Engineer: The target is an Ig-like domain-containing protein from Nonomuraea: MVGWCIAVLGAAMLAAPSTQAAGGYICVTGEFSQGRVSAENCAGNGLRDVTVIIWYGDAGTYTCRNATFYPLASHLEATGCAV

The starting antibody Fv, numbered sequentially along each chain, is: VH: QVQLPESGPRLVKPSETLSLTCSVSGESVSGGNNWWTWIRQHPGKGLEWIGNIYRRGKTDYSPSLKTRLTISIDTSKNQFYLRLNSATAADTAVYYCAREHFDKSAEYLTKIGMDVWGQGTTVTVSS VL: DIVMTQSPLSLPVTPGEPASISCRSSQSLLTSNGQTPLDWYLQKPGQSPQLLIYLVSNRASGVPDRFSGSGSGTYFTLKISRVEAEDVGVYYCMQSSYEPPTFGQGTKVEIK

This is the structural model for those sequences.
Amino acid sequence: MVGWCIAVLGAAMLAAPSTQAAGGYICVTGEFSQGRVSAENCAGNGLRDVTVIIWYGDAGTYTCRNATFYPLASHLEATGCAV
Amino acid sequence: QVQLPESGPRLVKPSETLSLTCSVSGESVSGGNNWWTWIRQHPGKGLEWIGNIYRRGKTDYSPSLKTRLTISIDTSKNQFYLRLNSATAADTAVYYCAREHFDKSAEYLTKIGMDVWGQGTTVTVSS
Amino acid sequence: DIVMTQSPLSLPVTPGEPASISCRSSQSLLTSNGQTPLDWYLQKPGQSPQLLIYLVSNRASGVPDRFSGSGSGTYFTLKISRVEAEDVGVYYCMQSSYEPPTFGQGTKVEIK
């Protein structure tokens, strides 16, 4: 899924802030090393070809081939990630 | 009710280290949705973000202060700290600590910002 | 660093009248996640700053609905529909889209 992660929400975005592209996560903090993202306090969904956005730590937007989300811990482990 | 009193010396001599403590009550600094932040306000001027720290010790620093700045956290005391080395008169300010909060749902993470502030402590850097 | 420029810097008001403060950023504050973390803080005389508005237009808990925020991209506005005496103080906009977070210079609102 593309475009939506970069797409500026027009009038609709004024009422609903960020939405994940199909298969994506937004996390408070996370780390990126050797193609892996380990992130905390995440919201989102998706198992494959996900976009991961990190506010703090190794802040940025990553594209990851695989993701495992632990909803009770709000923790994300993602692999195959690139900036 | 979350409170963030700041404490430390009110007078610092030039070239010495400015050291402050933020004592957090009503909530653990280990809370997963928060970053713990220092802000200062120079006399008669506006607000300047200094830096923040996460419960595991990860920090982000203002580029203008980074070479002199250390922010640290002690989860057992429920406190976080500011050290600013090589103080000059330009560091004279009221120093605030604040909680930077995120609100999380299953679908969204919302950046709320600094929703709780300490009362501020005045530090003067003077001979 | 992103420069935040507020206008006006001083705003004398009559109680019961509307007030408007603008904030301009040196570059767009829209992030790739679709949020625009442009916040407004009020520092009443002798007090610490308090959060009024976050993400352009959301009122923080306990903030009266006479306060509203709007804007996008590089231009943002805080409006007070009817100013009350307790609304005096210095208003700051702040961006946290890009590191480091930066504040505007402040707008002093006072009763004329």

Analyst: Every structure and binding outcome here is a computed prediction, with no assay behind it.

Engineer: The first step is heavy E100D + light N33F. The starting design has no reliable pose, so the old contacts are unknown. Does the pair weaken or strengthen binding?

Analyst: It greatly strengthens predicted binding and becomes the running best. Heavy D100 hydrogen-bonds to target Y56, and light F33 rests on target I53 and W55. An aromatic ring plausibly suits that hydrophobic patch, though the two substitutions share the credit.

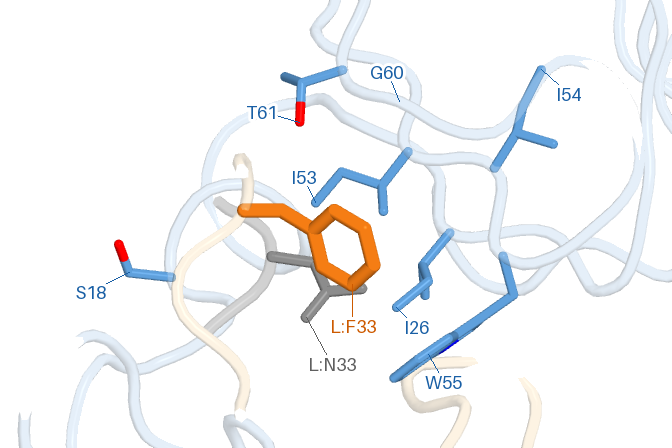
Light N33F near target I26, I53 and W55, with the old side chain gray, the new one orange and target residues blue. In every panel, a dashed line is a polar contact in that particular model; some don't hold up in repeat predictions, and the text doesn't count them.

Engineer: Heavy F102 lies against target V28, W55 and Y56, while heavy Y108 grazes target A43. What's heavy F102G + Y108N likely to do to binding?

Analyst: Diminish it sharply, the predictions say, so the running best stays. No reliable pose remains. Stripping the F102 ring from its hydrophobic neighbours is the likelier cause, but it isn't isolated.

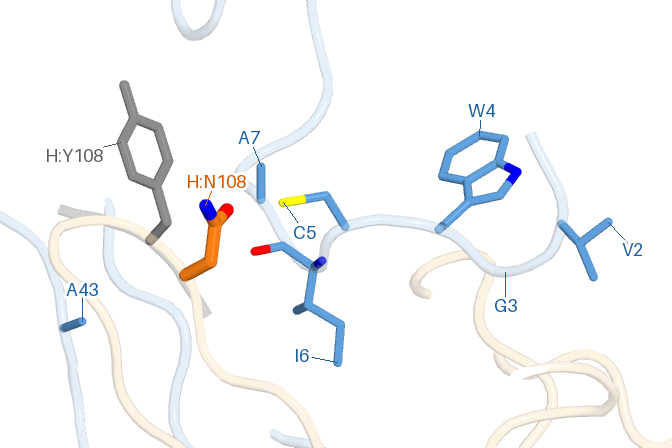
Heavy Y108N with target W4, C5, I6 and A43.

Engineer: Next is heavy G31N + D60N + E107F. G31 and D60 have no stable contacts, and E107 brushes target Q20 and A43. Is this variant expected to keep, gain or lose binding?

Analyst: It's expected to lose binding and is dropped. Heavy N31 still holds nothing, N60 grazes target Y56 and G57, and F107 meets target G44 and N45. The pose moves, breaking hydrogen bonds from heavy K104 to the target C42 backbone and from heavy K111 to target Y56. Those losses may outweigh the new packing.

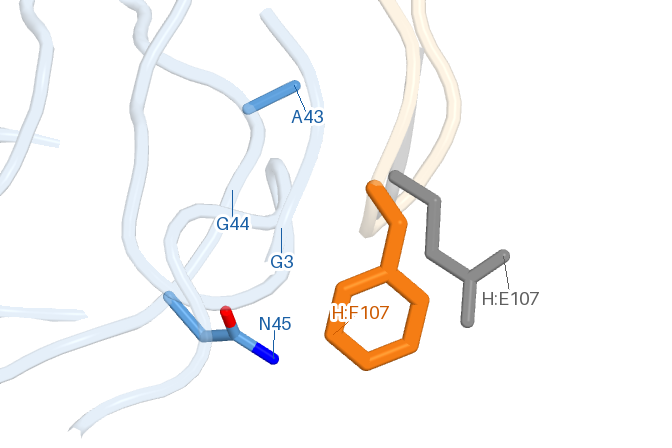
Heavy E107F with target G3, A43, G44 and N45.

Engineer: Assume heavy K104L + light T31L + light S32A are introduced. K104 lies along target N41, C42 and A43, hydrogen-bonding to the C42 backbone and to target S74. T31 has no lasting contact, and S32 skims target G60 and T61. Is binding predicted to drop?

Analyst: No, it's predicted to rise, making this the running best. In a shifted pose, heavy L104 touches target N41, light L31 covers target W55 in place of light F33, and light A32 meets target I53. Heavy Y54 and D60 gain hydrogen bonds to target N41 and the G57 backbone, although other bonds go. Nonpolar side chains in CDR-L1 probably fit the hydrophobic patch better.

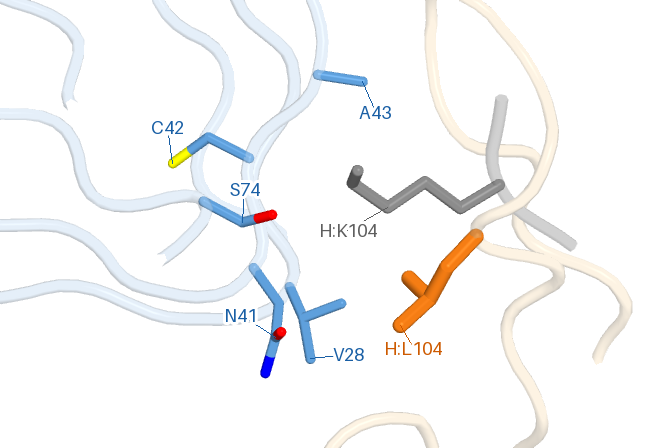
Heavy K104L with target V28, N41, C42, A43 and S74.

Engineer: Light E99, in CDR-L3, sits against target A59. Does light E99L weaken or strengthen binding?

Analyst: It strengthens modelled binding and is carried forward. Light L99 keeps target A59 and adds Y56, while heavy K58 moves from target T29 to G57. Leucine presumably suits a methyl group and an aromatic ring better than a charged glutamate does.

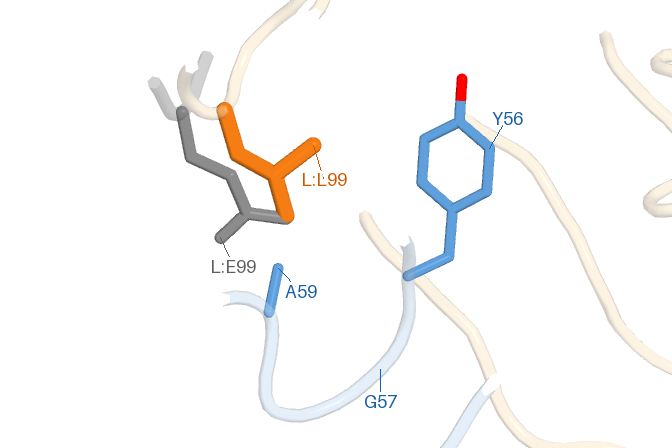
Light E99L with target Y56, G57 and A59.

Engineer: Heavy W35 covers target T29, Y56 and G57, heavy Y108 grazes target A43, and heavy L109 lies on target I26, C27 and V28. What's heavy W35N + Y108V + L109R likely to do?

Analyst: Greatly diminish predicted binding, so it's set aside. Heavy N35 retains only target Y56, and V108 holds nothing. R109 touches target I26, A43 and W55 and hydrogen-bonds to the N41 and C42 backbone, but heavy R55 and R56 lose their salt bridges to target E40. Losing the broad tryptophan ring or putting a charge beside hydrophobic residues could each contribute.

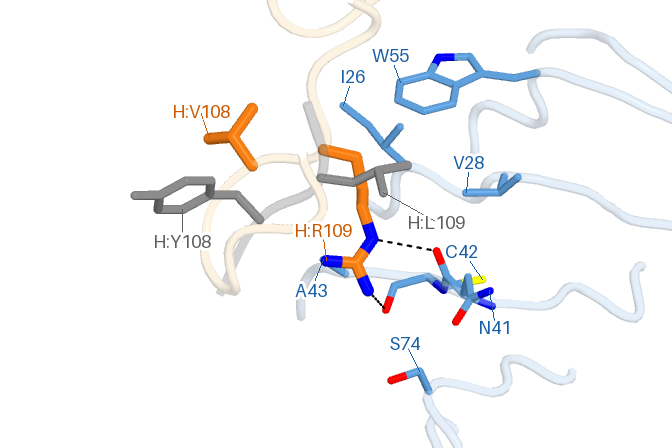
Heavy L109R + Y108V with target I26, V28, N41, C42, A43 and W55.

Engineer: Heavy S105 only brushes target A43. Is the heavy S105T variant expected to keep, gain or lose binding?

Analyst: It's expected to keep it, leaving the running best unchanged. Threonine makes the same glancing contact, so its extra methyl seems to add little. Heavy G32 loses its backbone hydrogen bond to target N41, and heavy Y54 leaves target V28, without evident cost.

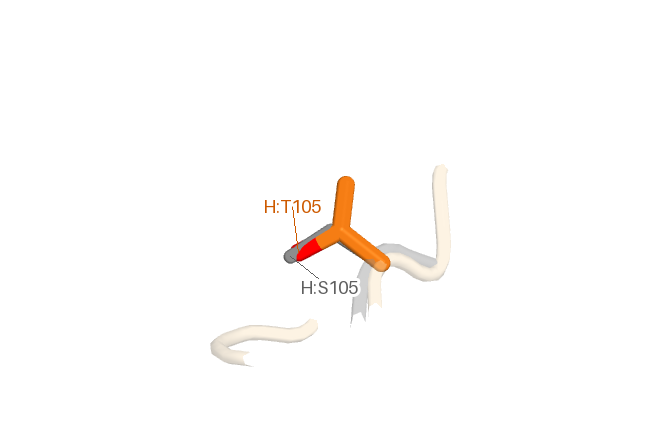
Heavy S105T, with no target residue near enough to draw.

Engineer: Light A32 rests on target I53. Assume light A32S restores the original serine. Is binding predicted to drop?

Analyst: Yes, it's predicted to drop steeply, so alanine stays. The serine has no stable contact, and heavy-chain contacts rearrange, with K58 losing its salt bridge to target E31. A hydroxyl is probably unwelcome against isoleucine. This single reversal suggests that light S32A matters in the earlier triple substitution.

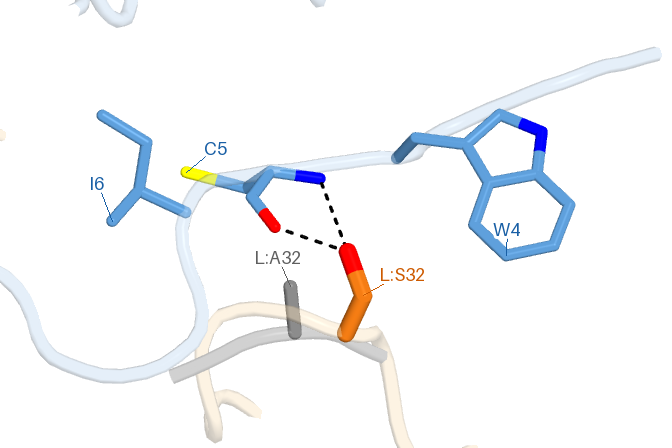
Light A32S with target W4, C5 and I6, the old binder laid onto the new pose.

Engineer: Heavy L109 contacts target I26, C27 and V28, and light S96 skims target W55 and Y56. Does heavy L109V + light S96L weaken or strengthen binding?

Analyst: It weakens computed binding markedly and isn't kept. Heavy V109 touches target I26, C42 and A43, leaving C27 and V28, while light L96 still only skims the same rings. These modest changes don't explain so large a loss, and neither substitution can be singled out.

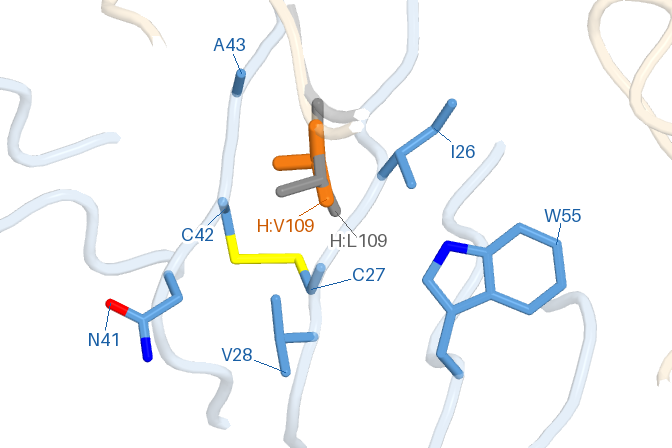
Heavy L109V with target I26, C27, V28, C42 and A43.

Engineer: Now heavy R56Y + D100E + L109T. R56 forms a salt bridge with target E40, D100 touches and hydrogen-bonds to target Y56, and L109 lies on target I26, C27 and V28. What's the likely effect?

Analyst: Little change in predicted binding, so the running best stands. The new heavy tyrosine only grazes target T29 and E40, but E100 preserves the contacts with target Y56. Heavy T109 touches target I26 and hydrogen-bonds to the I26 and A43 backbone, and heavy E107 gains a backbone bond with target G44. These gains may offset the lost salt bridge.

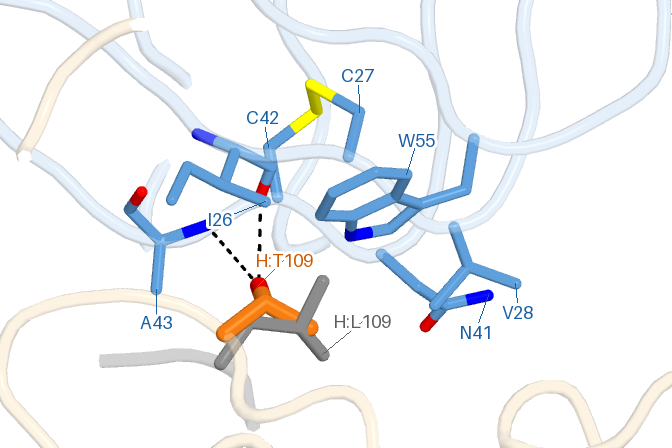
Heavy L109T with target I26, C27, V28 and A43.

Engineer: Heavy E107 brushes target A43 and G44. With heavy E107F alone, is the variant expected to keep, gain or lose binding?

Analyst: It's expected to keep it, and glutamate stays. The ring merely skims target W4, A43 and G44, apparently finding nowhere to settle. Heavy K58 loses its salt bridge to target E31 here too, so that loss alone can't explain the light A32S result.

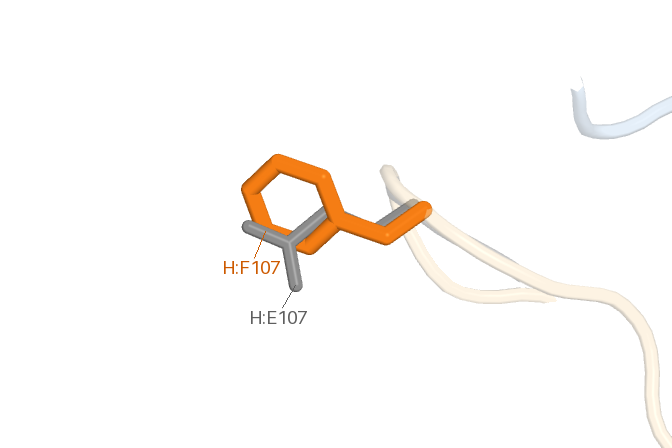
Heavy E107F, the old binder laid onto the new pose, with no target residue near enough to draw.

Engineer: Assume heavy E107R + Y108A + L109G. E107 grazes target A43 and G44, Y108 grazes A43, and L109 covers target I26, C27 and V28. Is binding predicted to drop?

Analyst: No, it's predicted to stay level, and the running best remains. All three new residues skim target A43, with R107 also near G44 and A108 near I26. Even the leucine's packing appears dispensable in this combination, so lost bulk at heavy 109 is a poor explanation for the earlier declines.

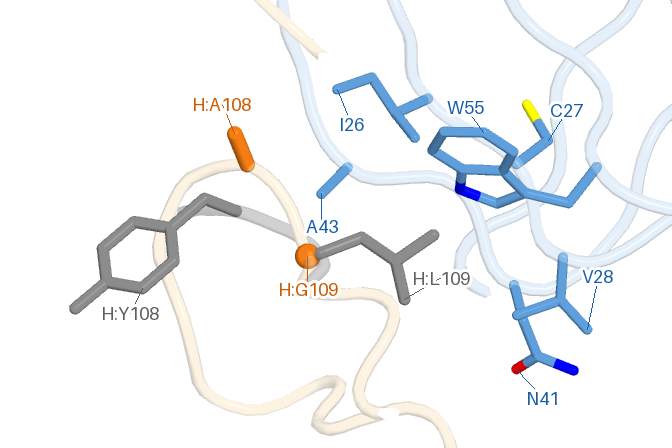
Heavy L109G + Y108A with target I26, C27, V28 and A43.

Engineer: Heavy D60 hydrogen-bonds to the target G57 backbone, and heavy Y108 brushes target A43. Does heavy D60N + Y108S weaken or strengthen binding?

Analyst: Neither; predicted binding is steady, and the pair isn't adopted. Both contacts persist, while heavy K58 switches its salt bridge from target E31 to D58. Asparagine can hydrogen-bond much as aspartate does, so the charge at heavy 60 seems unnecessary.

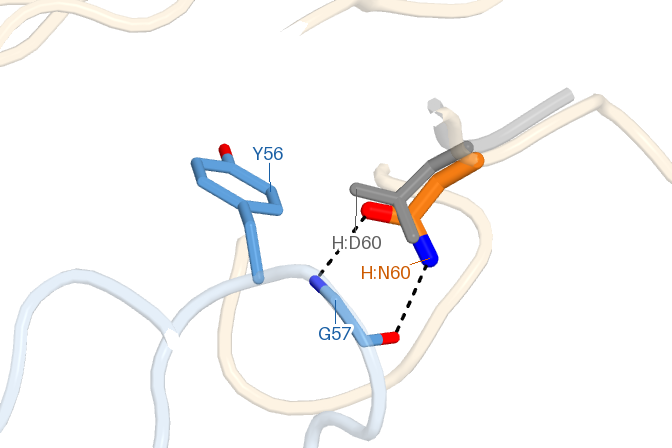
Heavy D60N with target Y56 and G57.

Engineer: Heavy K111 lies against target W55 and Y56 and hydrogen-bonds to the latter. Light L31 also rests on W55. What's heavy K111R + light L31F likely to do?

Analyst: Diminish modelled binding severely, so both are discarded. Heavy R111 keeps target W55 but loses Y56. Light F31 reaches target I53 and W55, yet light F33 loses target T51, and light Q35 loses target I26 and I53. The larger side chains may crowd this area, though either could be responsible.

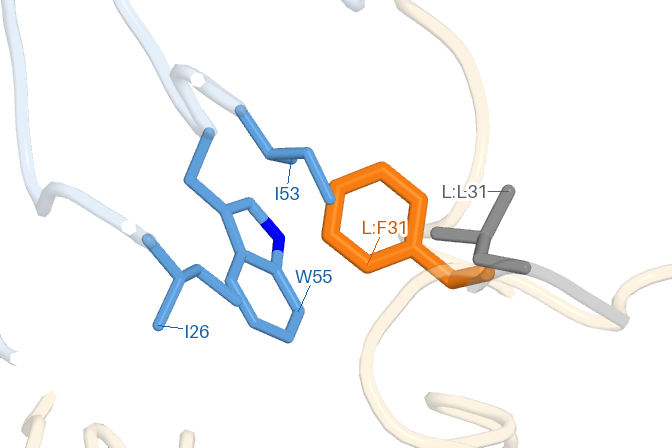
Light L31F with target I26, I53 and W55, the old binder laid onto the new pose.

Engineer: Heavy Y108 has just its faint contact with target A43. Is heavy Y108S alone expected to keep, gain or lose binding?

Analyst: It's expected to keep it, and the running best holds. Serine grazes target A43 just as tyrosine does. The ring seems to contribute little, which points further toward heavy F102G as the cause of the earlier lost pose.

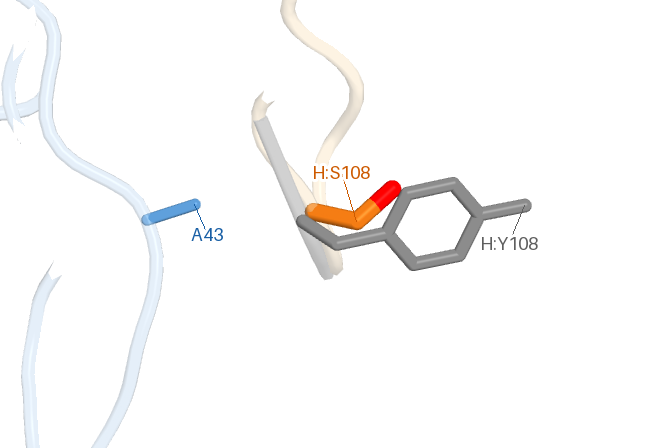
Heavy Y108S with target A43.

Engineer: Which design is best overall?

Analyst: The one carrying heavy E100D + K104L and light T31L + S32A + N33F + E99L. It has a confidently modelled interface and far better predicted binding than the start: VH: QVQLPESGPRLVKPSETLSLTCSVSGESVSGGNNWWTWIRQHPGKGLEWIGNIYRRGKTDYSPSLKTRLTISIDTSKNQFYLRLNSATAADTAVYYCARDHFDLSAEYLTKIGMDVWGQGTTVTVSS VL: DIVMTQSPLSLPVTPGEPASISCRSSQSLLLAFGQTPLDWYLQKPGQSPQLLIYLVSNRASGVPDRFSGSGSGTYFTLKISRVEAEDVGVYYCMQSSYLPPTFGQGTKVEIK

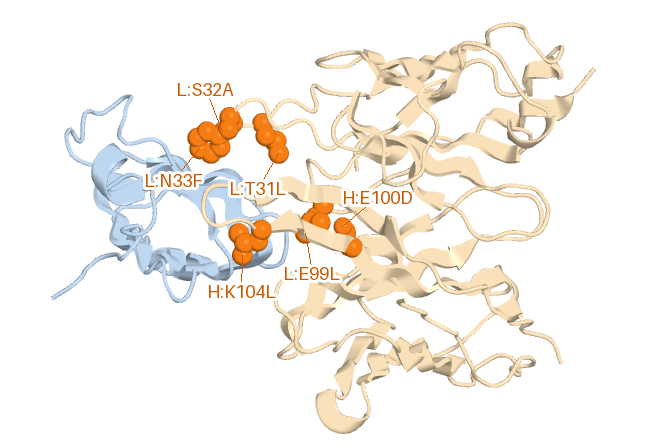
The whole final complex, with the target pale blue, the binder pale orange and side chains that differ from the start as orange spheres.

Engineer: What does this target want from a binder?

Analyst: The predictions favor nonpolar cover over target I26, V28, I53, W55 and Y56. Single substitutions give the clearest support: alanine at light 32 against target I53, and leucine at light 99 against target Y56 and A59. Leucine at light 31 and aromatic rings at light 33, heavy 35 and heavy 102 also appear to carry the interface, though that evidence comes from combined changes.

Polar partners complete the fit. Heavy K111 and an acidic residue at heavy 100 hydrogen-bond to target Y56, and aspartate or asparagine at heavy 60 meets the target G57 backbone. Basic residues in CDR-H2 face target E31 and E40, though not every salt bridge seems essential. Heavy 105, 107 and 108 tolerate change with little gain, while results at heavy 109 vary with the combination.

The predictions argue against serine at light 32, glutamate at light 99, and combinations that strip the ring from heavy 35 or 102 or enlarge heavy 111 and light 31 together.